The target is a BolA family transcriptional regulator from Gammaproteobacteria.

Target sequence: MVTKEQIKAWIENGLTGALVEVAGDDGAHFFAKVSFSGFNGKSRIQQHQMVYNVLGEKVGQEIHALSLSTHIA

Starting antibody Fv, numbered sequentially along each chain: VH: EVQLVESGGGLVQPGRSLRLSCTASGFTFSDYVMSWVRQAPGKGLEWVAEIDLEAFDSHTEYAESVKGRFTISRDDSKSIVYLQMNSLRTEDTALYYCTRDPEWTIIKDGVIIPSLYVWGKGTTVTVSS VL: DIQMTQSPSSVSASVGDRVTITCRASQSIVDDLNWYQQKPGKAPKLLIYAADKLESGVPSRFSGSGSGTDFTLTISSLQPEDFASYFCQQDYRYPLTFGGGTKVEME

Computed backbone of the complex, before any changes:
């Protein structure tokens, strides 16, 4: 069963220097708040794609759905 | 039916305080960022404040024009968002809208599904001597 | 703060006309630009998000374009229900800011 701590670690490992908070109690639908200086000059959709690219196939397998809030740090 | 109903507006003198409420129904309130947006008479819209999910410690952001005077808060158990407005000025006169901010959800294959902004009907605040 | 400058402030048009409204940001917002329609006494309605993406249920005569600092909303063939005010809004950085609006009125 995937945990919010695992998701946090995956995003932080892929986006070095990001501050990540994760919530979700059902093991399938998760909320992530990601603050990252590397989002500067990126649109919100591009920021979301950067997070998706870190997680890859985990979205759709371990993570049914991931709601994102991204912020330029 | 998704609904946001604002209340608590009225006529007040400068320097006084007022508390607005926004009651939400028809959706899972705890899943959404909530905001206040105002529209002065005959003017455009101005974003005022935003509050994050309780799961993320209800972090807040404010427009510079209201910072230090206004406080946004939420009570997920009642599905209510509040705006406490202190030290009111005549330039705070406006129709105040509550909004449910979009949710951006990524599912398999990288599909991004936004939910809509939802707006309430607004509540009028008039600050006048 | 990112200033949003919208023009024109009003336009007189007839049903069937092509209407173009512009919005300029004081710094790049990439494509994080939304367009709203507002009729008198009503809450704003989202039309376009991310500069060029049509919100669900919005007629295809509405389109958005632009990136960086310069953005355009186009109504290809104005309909009677399109007489309203329109405004842009950036959601790239806090504070979120709106353009001053454009009133589209019947000639």
């Amino acid at each position: 069963m995937v945990t919010k701590e695992q998701i946090k670690a995956w995003i932080e490992n892929g986006l070095t220097g990001a501050l990540v908070e994760v919530a979700g109690d059902d093991g399938a639908h998760f909320f992530a708040k990601v603050s990252f200086s590397g989002f500067n000059g990126k649109s919100r959709i591009q920021q979301h794609q950067m997070v998706y690219n870190v997680l890859g196939e985990k979205v759709g397998q371990e993570i049914h759905a991931l709601s994102l809030s991204t912020h330029i740090a | 039916e998704v609904q946001l109903v604002e209340s608590g507006g009225g006529l007040v003198q400068p320097g006084r305080s007022l508390r607005l409420s926004c009651t939400a129904s028809g959706f899972t309130f705890s899943d959404y960022v909530m905001s206040w947006v105002r529209q002065a008479p005959g003017k455009g819209l101005e974003w005022v404040a935003e509050i994050d999910l309780e799961a993320f410690d209800s972090h807040t952001e404010y427009a510079e024009s209201v910072k230090g005077r206004f406080t946004i808060s939420r009570d997920d158990s009642k599905s209510i968002v509040y705006l406490q407005m202190n030290s009111l000025r005549t330039e705070d006169t406006a129709l105040y809208y509550c909004t449910r901010d979009p949710e951006w959800t990524i599912i398999k294959d990288g599909v991004i599904i936004p939910s809509l902004y939802v707006w309430g009907k607004g509540t009028t605040v008039t600050v006048s001597s | 703060d990112i200033q949003m400058t919208q023009s024109p402030s009003s336009v007189s048009a007839s049903v069937g006309d092509r209407v173009t409204i512009t919005c300029r940001a004081s710094q790049s917002i990439v494509d994080d630009l939304n367009w709203y329609q507002q009729k008198p006494g009503k809450a704003p309605k989202l039309l376009i998000y991310a500069a060029d993406k049509l919100e669900s249920g919005v007629p295809s005569r509405f389109s958005g374009s632009g990136s960086g600092t310069d953005f355009t909303l186009t109504i290809s063939s104005l309909q009677p229900e399109d007489f309203a005010s329109y405004f842009c809004q950036q959601d790239y950085r806090y504070p979120l800011t709106f353009g001053g609006g454009t009133k589209v009125e019947m000639e």

The structures here are computer models, so read every effect on binding as a prediction, not a measurement.

What does heavy E103Y + light D32Y do to the starting design? It is predicted to destabilize the complex and is dropped. Heavy Y103 gains contact with target F31 but loses the hydrogen bond to target S67. Light Y32 bonds to target Q47 in place of the R44 backbone. The small or flexible acidic side chains may fit better, though neither change is tested alone.

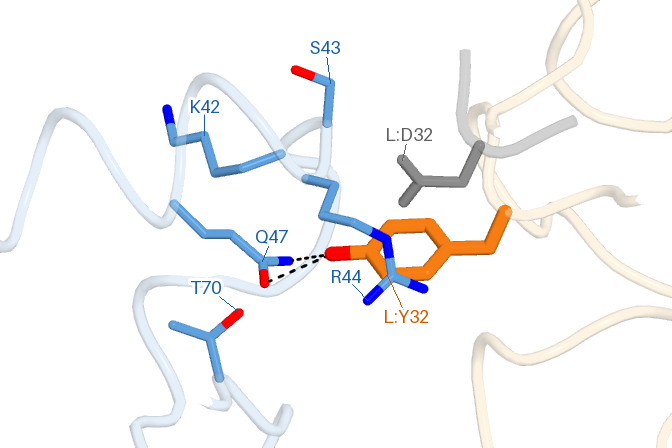
Light D32Y near target S43, R44 and Q47, with the old side chain gray, the new one orange and target residues blue. Throughout, dashed lines are the polar contacts of just the one model drawn; some don't hold up in repeat predictions, and the text doesn't count them.

How does heavy T105S + light Y92F fare? The models predict a less stable complex, so the start remains the working design. Heavy S105 lacks the threonine's hydrogen bond to target S67. Light F92 still rests on target I72 but has no hydroxyl for the G41 backbone. Losing these bonds plausibly explains the cost.

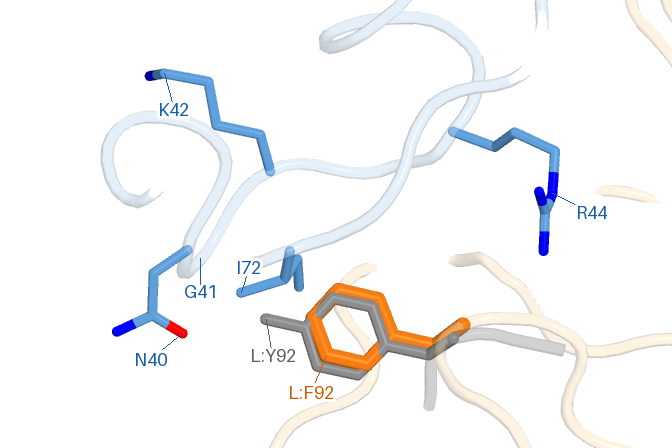
Light Y92F beside target G41, R44 and I72.

What follows from heavy I106F + G110M? Predicted stability is about the same, and neither change is kept. In CDR-H3, phenylalanine covers target H48, Y52 and L68 as isoleucine did and retains the backbone bond to L66. Methionine only grazes target Y52, giving up glycine's backbone hydrogen bond at no evident net cost.

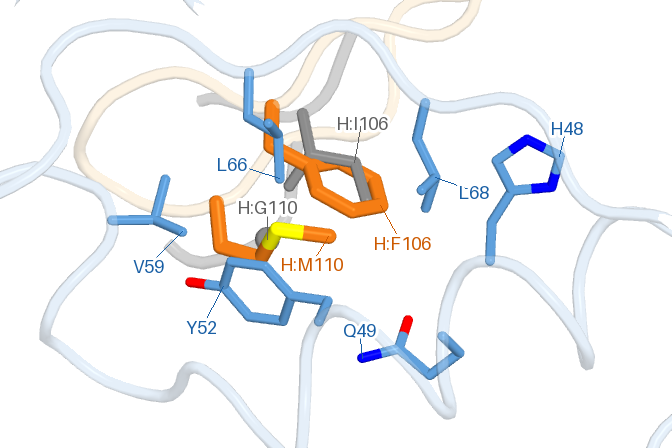
Heavy I106F + G110M among target H48, Y52, L66 and L68.

And if the pairing is heavy G110M + light D32R? This variant is predicted to destabilize the complex greatly and is discarded. No reliable pose emerges, so its contacts are unknown. Since heavy M110 was tolerated in the previous pairing, suspicion falls on the arginine, which puts a positive charge where aspartate lay against target R44 and bonded to its backbone.

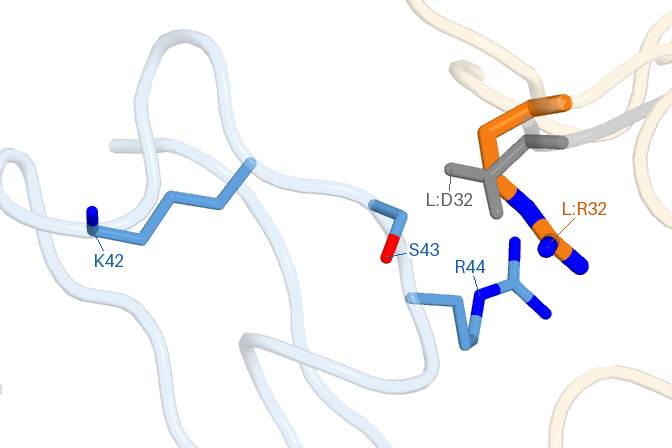
Light D32R with target K42, S43 and R44.

What is the effect of heavy D31E + I112T? The modeled complex is about as stable as before, and the working design stays. Heavy E31 touches target F31 just as aspartate did. Heavy T112 lets go of target Q49, while heavy I106 picks up target V59 and L66, which may offset that loss.

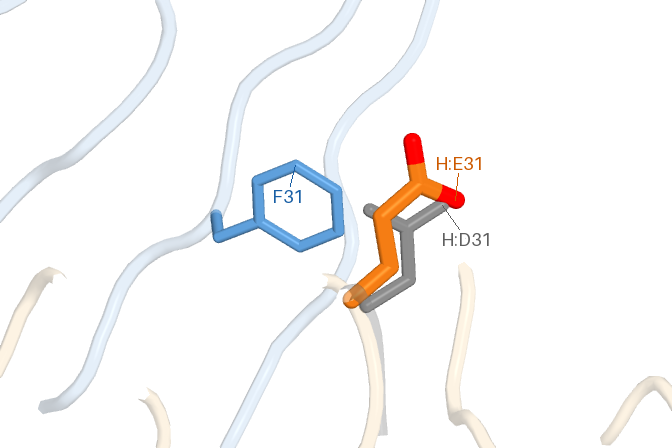
Heavy D31E next to target F31.

How does CDR-H2 respond to heavy L53M + F56Y? The pair is predicted to destabilize the complex severely and is set aside. Heavy L53 lay against target F31, and heavy F56 covered target strand residues E21 to A23 and F31 to K33. The variant cannot be placed with confidence. This patch may have little room for an added hydroxyl or a longer side chain, but either change could be responsible.

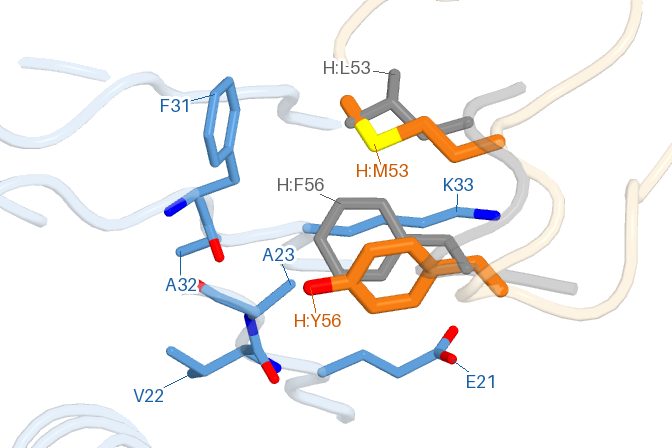
Heavy L53M + F56Y laid onto the earlier pose, near target E21, A23, F31 and K33.

What about heavy I106L + light R93I? It is predicted to stabilize the complex and becomes the working design. The contacts do not explain why. Heavy L106 only brushes target A65 and L66, losing isoleucine's backbone bond to L66 and its packing against H48, Y52 and L68. Light I93 stays on target I72 but gives up arginine's hydrogen bond to target N40.

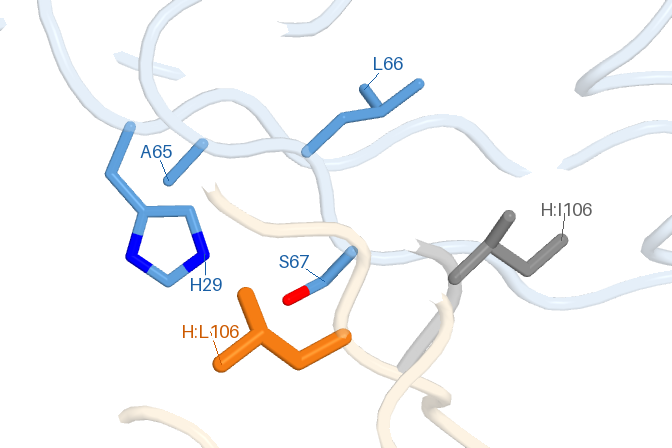
Heavy I106L near target A65, L66 and S67, with the old binder laid onto the new pose.

Where does heavy D52N + heavy K108P + light V30Y lead? A large destabilization is predicted, with no dependable pose, and the changes are dropped. Asparagine removes the charge that formed a salt bridge with target K33. Proline constrains CDR-H3 near target H64, and tyrosine adds bulk where valine met target G41 and S43. Any of these could hurt.

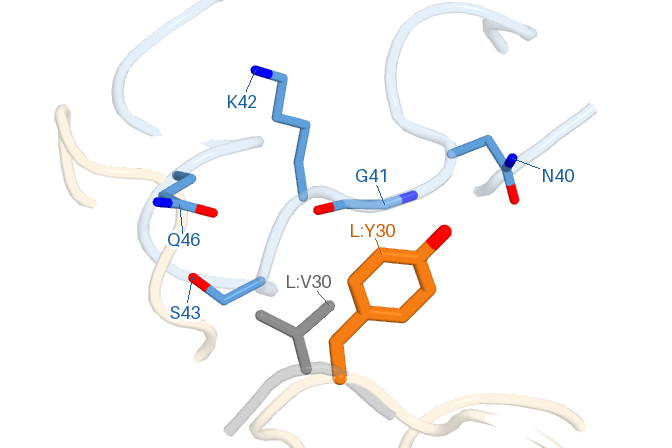
Light V30Y laid onto the earlier pose, beside target G41, K42 and S43.

What happens with heavy D31F + T105N + I107K? Together they are predicted to destabilize the complex, so none is retained. Heavy F31 keeps the contact with target F31, and heavy N105 gains a hydrogen bond to target S67. Lysine, like isoleucine before it, only skims target Y52 and V59. A charge beside that largely nonpolar surface may be costly, though the contacts do not settle it.

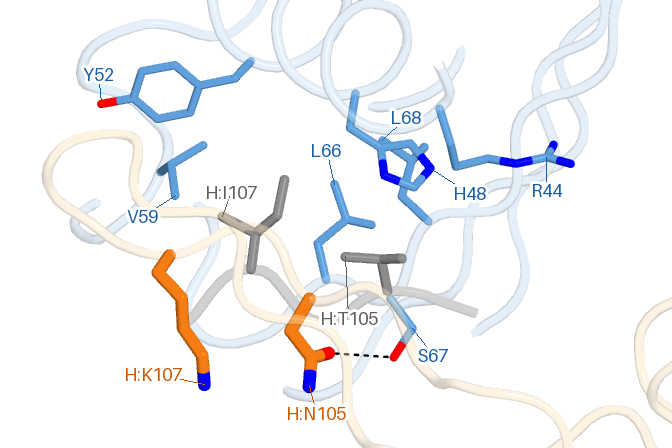
Heavy T105N + I107K with target Y52, V59, L66 and S67.

How does heavy W104Y + heavy P114E + light D31T compare? This variant is predicted to stabilize the complex, and all three changes carry forward. Where tryptophan made only glancing contact, heavy Y104 lies against target F31, K33 and S67 to S69. Heavy E114 has no steady target contact, and light T31 remains marginal at target S43. Heavy D109 gains hydrogen bonds to target H64 as heavy G110 loses its bond to target Y52. The loop may be better seated, but no single change can claim the gain.

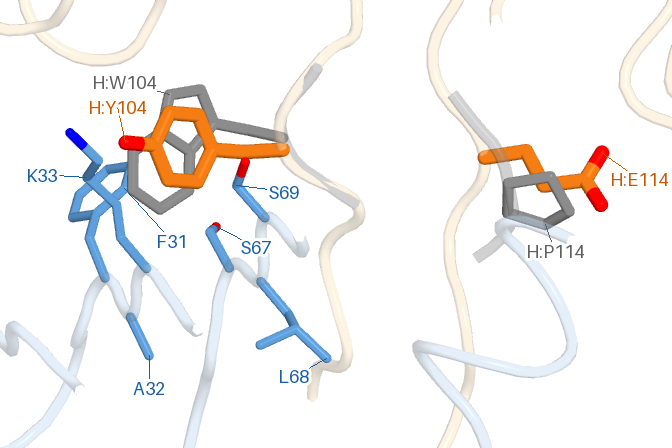
Heavy W104Y + P114E with target F31, K33, S67, L68 and S69.

What does heavy I112Q + light D32N bring? It is predicted to leave stability essentially unchanged and is not adopted. Glutamine loosens isoleucine's contact with target Y52. Asparagine no longer packs against target R44 but preserves the hydrogen bond to its backbone. Set beside the tyrosine and arginine variants, this suggests that small size and that bond matter more at light 32 than negative charge.

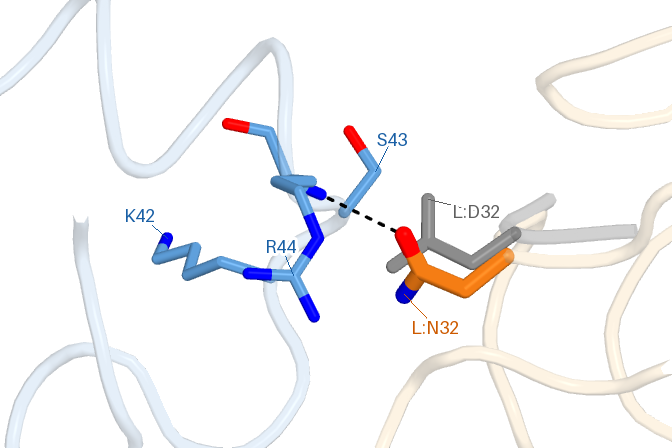
Light D32N beside target K42, S43 and R44.

What comes of heavy I107W + light Y92F? No appreciable shift in stability is predicted, and the working design stands. By now heavy I107 rests on target Y52 and V59 and holds the backbone bond to L66, and tryptophan does the same. Light F92 again loses the bond to target G41, so that bond appears dispensable in this setting.

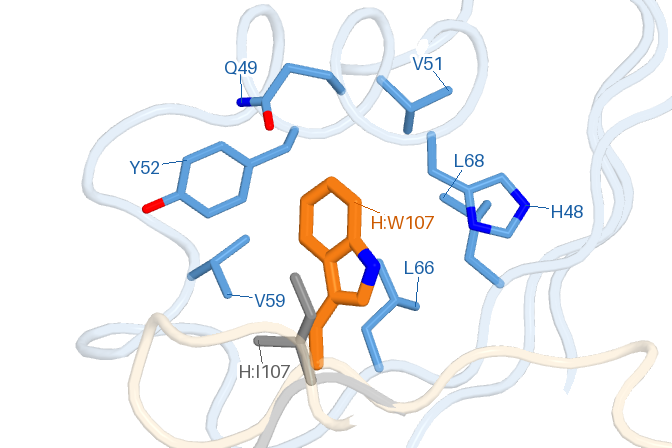
Heavy I107W among target Y52, V59 and L66.

And heavy L106M + light I93W? The prediction is again neutral, so neither is kept. Methionine, like leucine, sits at the fringe of target L66 and S67. Tryptophan touches target I72 as isoleucine did, and its larger ring finds no additional partner.

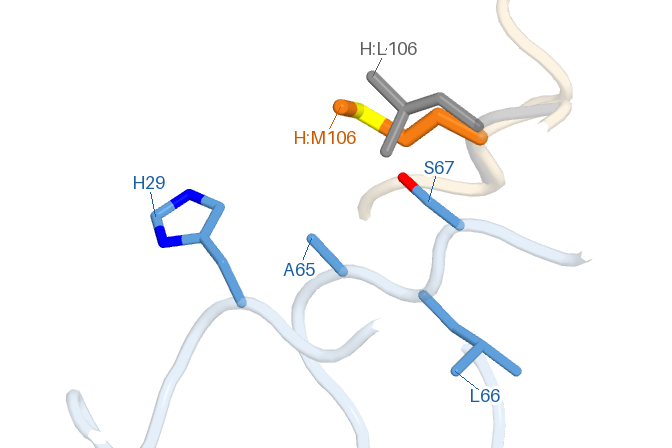
Heavy L106M near target A65, L66 and S67.

How does heavy Y32F + D109G turn out? It is predicted to stabilize the complex and becomes the working design. Heavy 32 has no steady target contact with either side chain. Heavy G109 trades aspartate's bonds to target H64 for a backbone bond to target Y52, and the pose shifts. Heavy E103 moves from target S69 and H71 to S67, while heavy Y104 leaves target F31 for R44 and H48. Glycine's backbone freedom may permit this rearrangement, although heavy F32 could contribute indirectly.

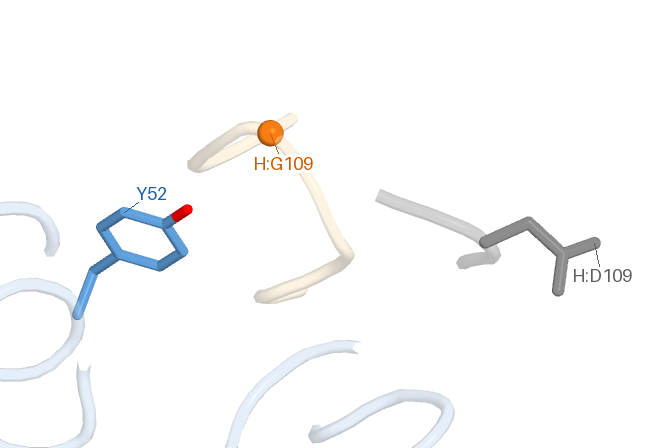
Heavy D109G beside target Y52, with the old binder laid onto the new pose.

What results from heavy E103Q + Y104W + E114P, which restores two starting residues? It is predicted to destabilize the complex sharply and is rejected. Glutamine still bonds to target S67, and tryptophan keeps target H48 and the backbone bond to L68 but loses R44. Heavy 114 remains out of steady contact. Elsewhere, heavy L106, G109 and V111 lose contacts with target V51, Y52 and H48, respectively. These scattered losses suggest that the replaced residues help shape the whole loop.

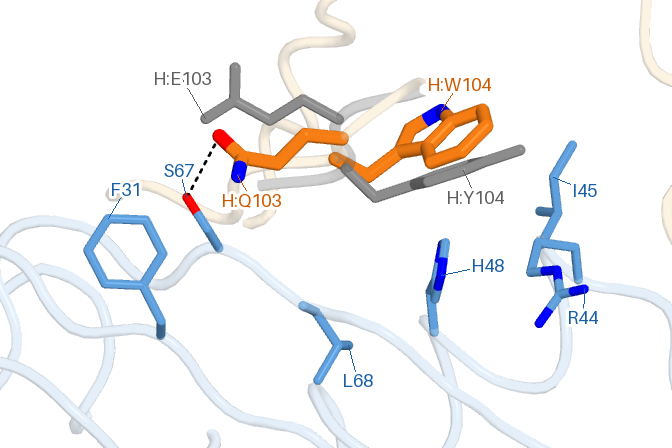
Heavy E103Q + Y104W with target R44, H48, S67 and L68.

What does heavy L106M + heavy I107Y + light V30T do? Predicted stability holds about level, and the changes are not kept. Methionine retains the backbone bond to target L66 and exchanges contact with L68 for L55 and V59. Tyrosine settles against target A65, and threonine covers target G41 to S43 as valine did. Heavy G110 and V111 each lose a contact, perhaps balancing the gains.

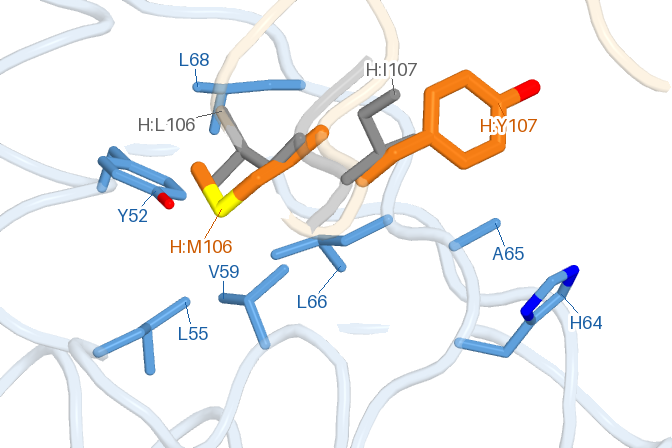
Heavy L106M + I107Y among target Y52, L55, V59, A65 and L66.

The best design overall carries heavy Y32F + W104Y + I106L + D109G + P114E and light D31T + R93I. It is predicted to form a far more stable complex than the start, with a confidently modeled interface.

Final sequence: VH: EVQLVESGGGLVQPGRSLRLSCTASGFTFSDFVMSWVRQAPGKGLEWVAEIDLEAFDSHTEYAESVKGRFTISRDDSKSIVYLQMNSLRTEDTALYYCTRDPEYTLIKGGVIIESLYVWGKGTTVTVSS VL: DIQMTQSPSSVSASVGDRVTITCRASQSIVTDLNWYQQKPGKAPKLLIYAADKLESGVPSRFSGSGSGTDFTLTISSLQPEDFASYFCQQDYIYPLTFGGGTKVEME

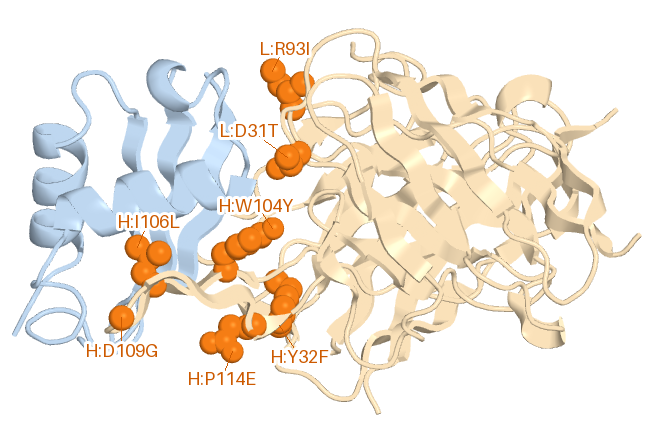
The final complex, with the target pale blue, the binder pale orange and side chains that differ from the start as orange spheres.

What, then, does this target want from a binder? The predictions favor a CDR-H3 whose backbone pairs with the target strand at L66 and L68. Along it, they favor tyrosine at heavy 104 against target R44 and H48, and a nonpolar residue such as leucine or methionine at heavy 106 against target V51 and Y52. Heavy E103 bonds to target S67, and glycines at heavy 109 and 110 offer their backbones to target Y52. Heavy F32, heavy E114 and light T31 belong to favorable combinations, but their own contributions are unresolved.

On one flank, the models favor keeping heavy D52 for its salt bridge to target K33, with heavy L53 and F56 over the patch around target F31. On the other, they favor a compact residue at light 30, aspartate or asparagine at light 32 for the target R44 backbone, and light Y92 with a nonpolar neighbor at 93 on target I72.

The changes to avoid, each seen only in combination, are bulk at light 30, bulk or positive charge at light 32, lysine at heavy 107, alterations to the CDR-H2 contacts, and a return to tryptophan and proline at heavy 104 and 114.